# Shikimate Kinase and a Two-Helix Minibinder: Worked Problems

The target is shikimate kinase from Actinomycetota.

Target sequence: MVDGRASDGGPARHVALVGLMGSGKSNVGRRLAPKVGRVFRDADDVLAERTGRSVRAWFEEDGEAAFRAAEADVLRALLDAAQPSVVACGGGVVVTGANRERLAQPDVVVVWLRADPAFLASRAGPKPHRPLLTGDPRTTLARLHAERAAWYAEVADVVVDVAPFHGADEESRVNLADAVAERVRGRLSPSARSPGASPGPSPVRAADRSVASGGGT

Starting binder sequence: HREREERRLRRRRREEELRDLEELIMKLEKRLEKRRKKGGKDSKETKKLMRSLLFLMEYFWDRLEDLEDLDRDAEDEDDDDRRRRRRR

Computed backbone of the complex, before any changes:
Amino acid sequence: MVDGRASDGGPARHVALVGLMGSGKSNVGRRLAPKVGRVFRDADDVLAERTGRSVRAWFEEDGEAAFRAAEADVLRALLDAAQPSVVACGGGVVVTGANRERLAQPDVVVVWLRADPAFLASRAGPKPHRPLLTGDPRTTLARLHAERAAWYAEVADVVVDVAPFHGADEESRVNLADAVAERVRGRLSPSARSPGASPGPSPVRAADRSVASGGGT
Amino acid sequence: HREREERRLRRRRREEELRDLEELIMKLEKRLEKRRKKGGKDSKETKKLMRSLLFLMEYFWDRLEDLEDLDRDAEDEDDDDRRRRRRR
């Protein structure tokens, strides 16, 4: 028996990435996972694989409420697994109260990839195949931020601001993943408790960070 | 090799997913516009349609970001391959 039982020290902790759309959850997760010895899981991909259903099928046949229930089931399955993982969560995962309760447990380190909605909207820009969607990205992001920011703050153990890493190139994304890895390093132990809804540690300024080792996986 | 093939398969899946979602979103936006012209903007059906569009737009943007990242990773691999071929 390890001393961690009395403190709820279970298996190695998962890392869950939360934040608004465009904050880089999947890219950061793919790059972070090998840096912390974990497999990467995209929760929406797992949902599609487990159910055999596309998002279109969910909306045509069952609706958003059914999707949210399946999303919650997948989140639980991923976080209850013995093999530790880095999970990129959907931007709306925090809408469901049961998900916030699960994310608050000591076996998960939650990272909020935080960004101002105006900053995220400026990066959205015109895109092929979505002129109607880009017609209102600022309003959409501002609304989602207003709805969700307190919930992201409630579940986050670590907050990393993404704006200092604002480039869309590979170097900027590697630097963000390195910053996240540094912030979670001391929290992956089975005996560590998540500080949860407490004020998180101060983010490390990007300008003060040394260059990470390039190319290593 | 396996990582490159897995990335190519994920990229193809994202492209297909995004085309399917874009078509659905455009259909629903047309329905929303039609309902608003009829003056039914506060109806239960109109509110449900707006919520669906919000969800689909959020999902679309997340998948688009992932596709753009996969495309950048492929470009970096092609650049590395060119450098490798030029070495003595």

Every structure and outcome here is computed, not measured: each effect comes from comparing how well a model rates the predicted interfaces.

## 1. L24F/M57R

Problem: The starting binder is the first working design. One variant changes L24 on helix 1 to F and M57 on helix 2 to R. Does it improve?

Solution: It is more likely to bind, by the model, and becomes the working design. L24 packs on the target's R56; F24 also reaches F59 and E60. R57 still packs on the target's L133, as M57 does. The larger aromatic side chain probably helps by covering more surface, but the edits come together, so neither earns sole credit.

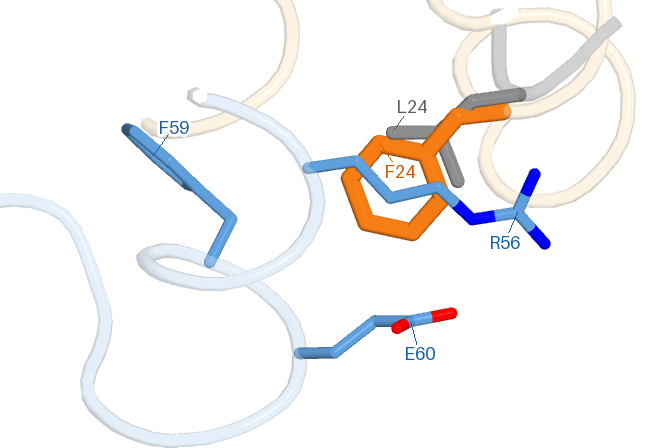
Close-up of L24F: old side chain gray, new one orange, and the target's R56, F59 and E60 blue. Dashes in these pictures mark polar contacts in a single prediction; the text follows the consensus of the predictions, so the two can differ.

## 2. E58K/D69S

Problem: Both edits lie on helix 2. E58 becomes K, reversing its charge, and D69 becomes S, losing its charge. What follows?

Solution: Predicted affinity decreases sharply, and the working design stays as it is. E58 forms a salt bridge with the target's R148. K58 sits near that same arginine, like charge beside like, though it pairs with the target's E147. S69 still packs on the target's N27 and hydrogen-bonds to N27 and R30. The repulsion at R148 is a likely cause, though D69S may contribute.

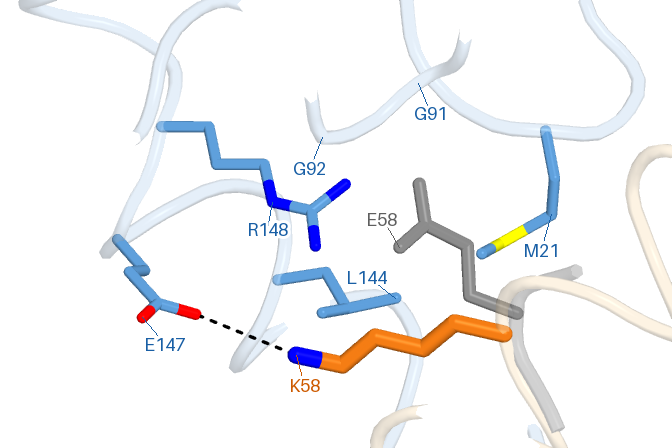
Close-up of E58K with the target's M21, G91, G92, L144, E147 and R148.

## 3. L21I/L56K

Problem: L21 on helix 1 becomes I, a change of shape only. L56 on helix 2 becomes K, which adds a charge. Is the variant favored?

Solution: It is disfavored by the calculation, so the working design is kept. I21 packs on the target's V55 and F59, where L21 makes only slight contact with V55. K56 still packs on F59, as L56 does. Elsewhere, the binder's E29 loses its hydrogen bond to the target's T134. A charged side chain may suit the aromatic F59 less well than a greasy one, but the pair of edits leaves this unproven.

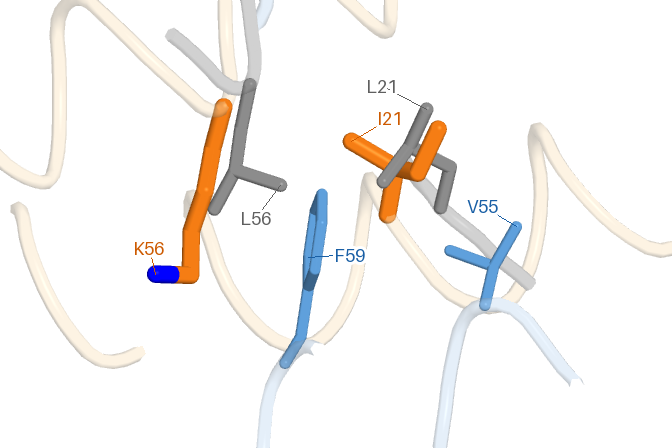
Close-up of L21I and L56K with the target's V55 and F59.

## 4. R63L/L70N

Problem: On helix 2, R63 becomes L and L70 becomes N. One edit removes a charge; the other adds polarity. How does the variant rank?

Solution: It ranks worse, and the working design does not change. R63 forms salt bridges with the target's D42 and D45, while L63 has no steady contact. L70 only grazes the target's R30, and N70 loses even that. Losing a positive charge beside two acids is the likelier reason.

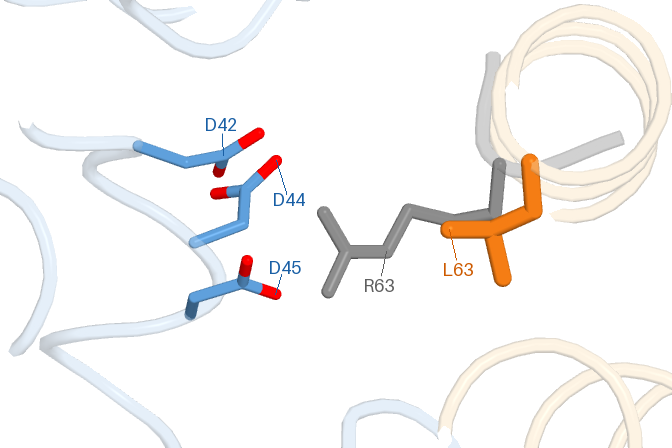
Close-up of R63L with the target's D42, D44 and D45.

## 5. E29D/F60I

Problem: E29 on helix 1 shortens to D, and F60 on helix 2 becomes the smaller I. Does the interface notice?

Solution: The variant ranks about level with the working design, which is retained. E29's hydrogen bond to the target's T134 disappears, as does F60's packing on L133; neither new side chain has a steady contact. Meanwhile the binder's D69 gains a salt bridge with the target's R30, and D62 gains a hydrogen bond to the backbone of G22. Such gains may offset the losses.

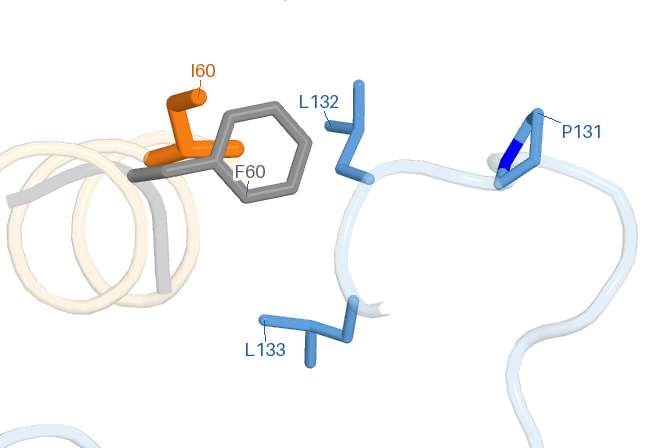
Close-up of F60I with the target's P131, L132 and L133.

## 6. R10H/E58D

Problem: R10 on helix 1 becomes H. E58 on helix 2 becomes D, one carbon shorter with the same charge. What is the effect?

Solution: Expected binding is essentially unchanged, and the working design stands. H10 gives up a salt bridge with the target's D45, but also leaves R10's like-charged neighbor, R30. D58 still packs on the target's M21 and L144 and keeps the salt bridge with R148, losing only G91. Keeping the negative charge probably explains why E58D is tolerated.

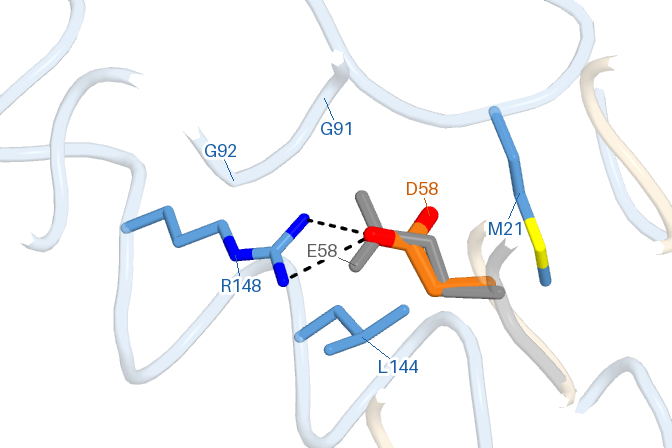
Close-up of E58D with the target's M21, G91, G92, L144 and R148.

## 7. R63N/E68Y

Problem: Two charged residues of helix 2 become uncharged: R63 turns into N and E68 into Y. Can polarity and an aromatic ring replace them?

Solution: Not by this calculation: the variant is expected to be a much weaker binder, and the working design remains. N63 has no steady contact in place of R63's salt bridges with the target's D42 and D45. Y68 packs on the target's K127 but loses E68's salt bridges with K127 and R130. Lost charge pairing is the likely reason, with the two sites' shares unresolved.

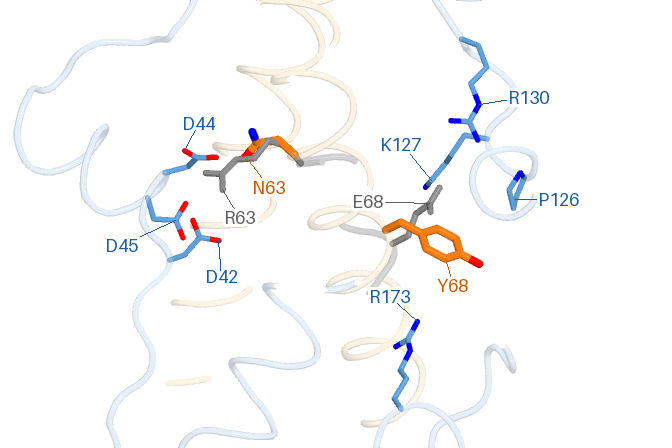
Close-up of E68Y and R63N with the target's D42, D44, D45, P126, K127, R130 and R173.

## 8. R13Y/F55Q

Problem: R13 on helix 1 becomes Y, and F55 on helix 2 becomes Q. Does trading an aromatic for an amide at 55 matter?

Solution: The calculation sees little difference, so the working design is not replaced. F55 packs on the target's F59, E64, F67 and R68. Q55 keeps F59 and E64 and hydrogen-bonds to R68 and R148. Y13 merely grazes the target's A48, where R13 lightly touches D45 and E49. Q55's new polar contacts may make up for the lost packing.

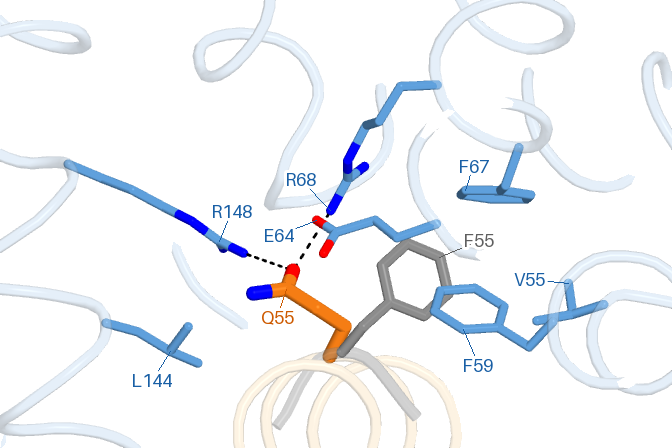
Close-up of F55Q with the target's V55, F59, E64, F67, R68, L144 and R148.

## 9. E29S/Y59N

Problem: E29 on helix 1 becomes S and Y59 on helix 2 becomes N, both smaller. Is anything lost?

Solution: Nothing clear in the ranking, which is nearly even; the working design holds. N59 still packs on the target's V55 but no longer on D44. S29 only brushes L132, without E29's hydrogen bond to T134. The binder's D62 also loses its salt bridge with the target's K25, while R13 gains one with E49. The contacts do not fully explain the even result.

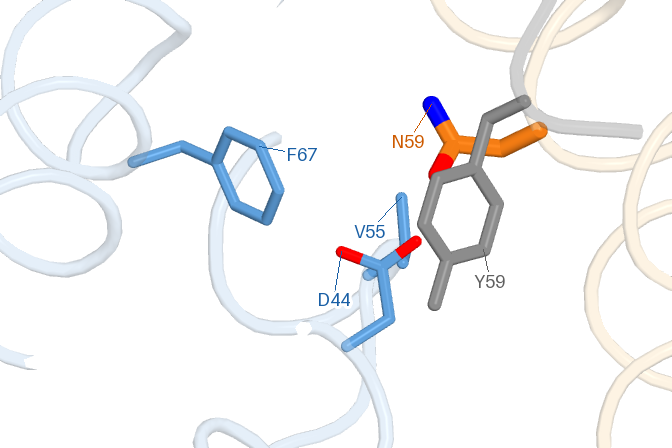
Close-up of Y59N with the target's D44, V55 and F67.

## 10. F55I/D73M

Problem: On helix 2, F55 becomes the smaller I, and D73 becomes M, exchanging a charge for a greasy chain. Which way does the ranking move?

Solution: The variant ranks better and becomes the working design, now with F24, I55, R57 and M73. I55 keeps its packing on the target's F59 and E64 but loses F67 and R68. M73 packs on the target's R30, replacing D73's salt bridges with R31 and R173. The binder's M26 newly packs on L132 and L133, which may help, but the contacts do not settle which edit matters.

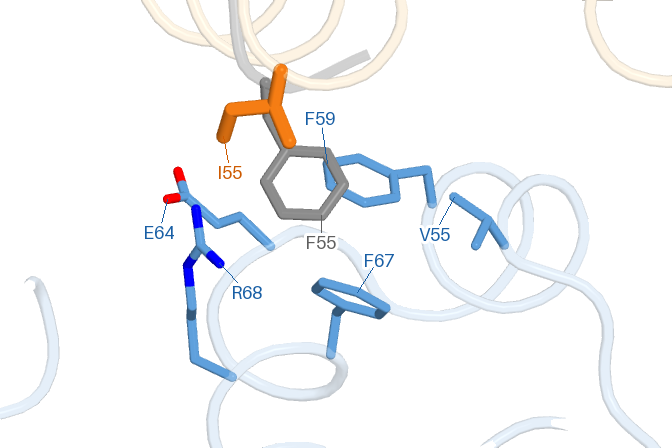
Close-up of F55I with the target's V55, F59, E64, F67 and R68.

## 11. D66G/R72V

Problem: Two more charges on helix 2 go: D66 becomes G and R72 becomes V. Are they needed?

Solution: The variant is about as likely to bind, by the model, and the working design is unchanged. D66 forms a salt bridge with the target's R30 but sits near the like-charged D42; G66 only grazes N27. R72's slight contacts with A168, D169 and E170 vanish. At 66, attraction and repulsion may roughly cancel.

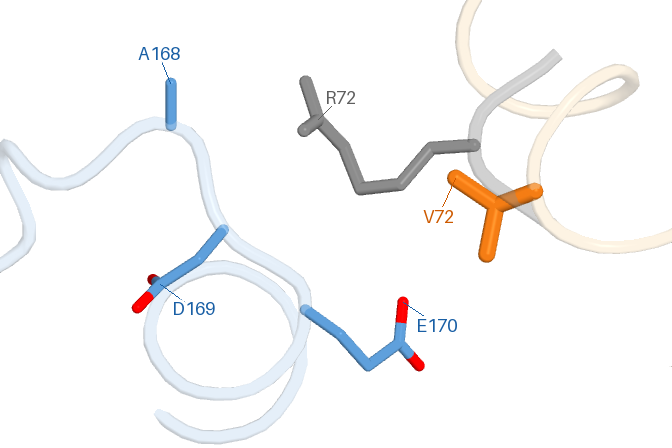
Close-up of R72V with the target's A168, D169 and E170.

## 12. F24Y/L64E

Problem: F24 on helix 1 gains a hydroxyl as Y, and L64 on helix 2 becomes the charged E. Does either addition pay?

Solution: Neither visibly does: predicted affinity barely moves, and the working design stays. Y24 packs on the target's R56 and E60 but not F59. E64 lightly touches K127 and R130, where L64 has no steady contact. Y24 probably serves because it keeps the aromatic ring.

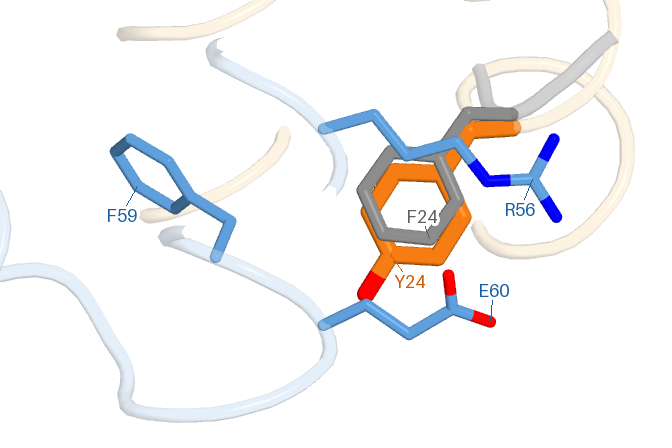
Close-up of F24Y with the target's R56, F59 and E60.

## 13. E58S/E68D

Problem: On helix 2, E58 becomes the small, neutral S, while E68 becomes D and keeps its charge. How much is lost?

Solution: Little, as the model ranks the two designs alike; the working design is kept. S58 packs on the target's M21 but loses L144 and the salt bridge with R148. D68 preserves the salt bridge with K127. Losing the charge at 58 seems tolerable here, though the contacts do not show what compensates.

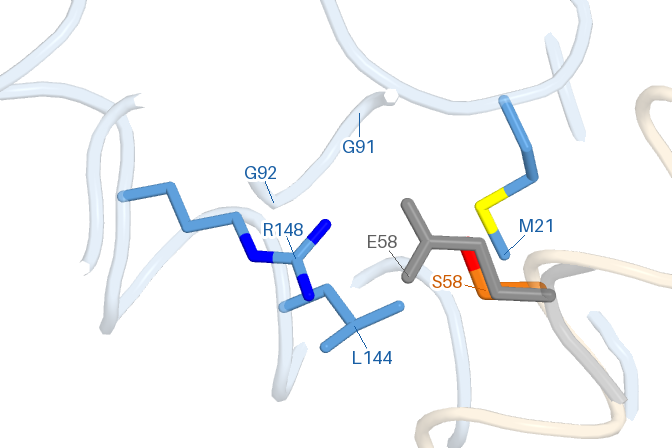
Close-up of E58S with the target's M21, G91, G92, L144 and R148.

## 14. R13V/E65S

Problem: R13 on helix 1 becomes V, and E65 on helix 2 becomes S. Does removing both charges weaken the variant?

Solution: Not noticeably: it is neither favored nor disfavored, and the working design carries on. V13 has no steady contact, losing R13's salt bridge with the target's D45. S65 only brushes N27, losing E65's packing on G22 and salt bridge with R173. The binder's other arginines near D45 may cover for R13.

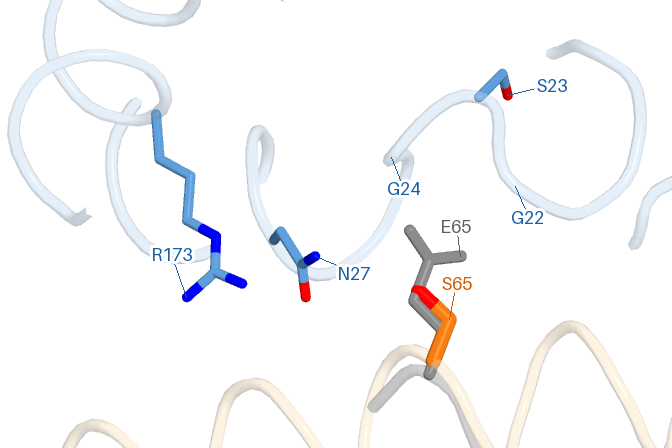
Close-up of E65S with the target's G22, S23, G24, N27 and R173.

## 15. R57Y/L64F

Problem: Helix 2 receives two aromatics, as R57 becomes Y and L64 becomes F. Do they improve the fit?

Solution: The variant ranks on a par with the working design and does not replace it. R57 hydrogen-bonds to the backbone of the target's L132 and packs on T134 and G135. Y57 packs instead on M21, P131 and T140, and F64 gains P126. One set of contacts seems to stand in for another.

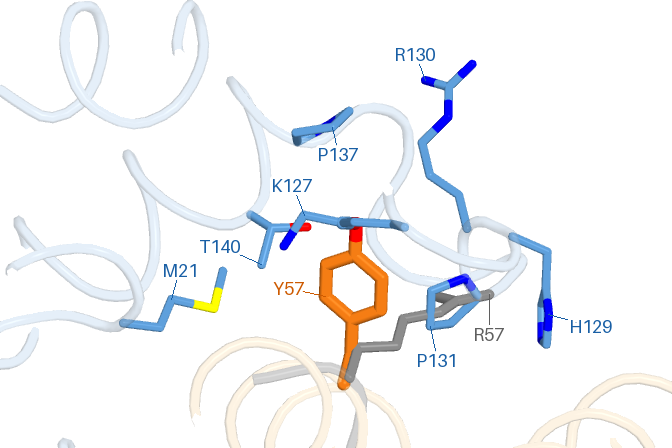
Close-up of R57Y with the target's M21, K127, H129, R130, P131, P137 and T140.

## The final design

The best design is the variant from problem 10, carrying L24F, M57R, F55I and D73M. It ranks far better than the starting binder.

Final binder sequence: HREREERRLRRRRREEELRDLEEFIMKLEKRLEKRRKKGGKDSKETKKLMRSLLILREYFWDRLEDLEDLDRMAEDEDDDDRRRRRRR

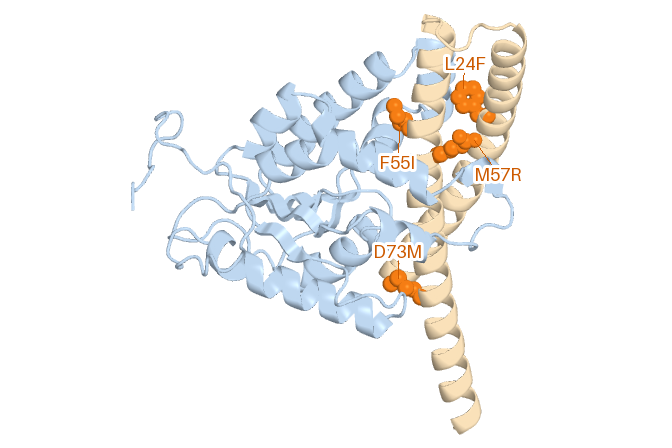
The whole final complex, target pale blue and binder pale orange, with side chains that differ from the start as orange spheres.

## What this target wants from a binder

The predictions favor matching charge to charge. The target's D42 and D45 call for a positive side chain at binder position 63: both variants that remove R63 rank worse, though each carries a second edit. R10 and R13 also face D45, but losing either one is tolerated.

Opposite the target's R148, position 58 accepts E, D or even S; K is the choice to avoid, with some doubt because D69S accompanies it. Near K127, an acid at 68 is the safer choice: D holds level, while Y appears only in a much weaker-ranked variant that also loses R63.

Around the target's R56, F59 and E60, an aromatic at 24 suits, either F or Y. Position 55 takes I, with F and Q ranking alike in an earlier background. Position 56 is best kept greasy against F59, since K appears in a worse-ranked variant, again alongside another edit.

Positions 13, 29, 57, 60, 64 and 72 look forgiving. W61, which packs on M21, A124, T134, P137 and L141 in the final model, is never varied, so its importance remains untested.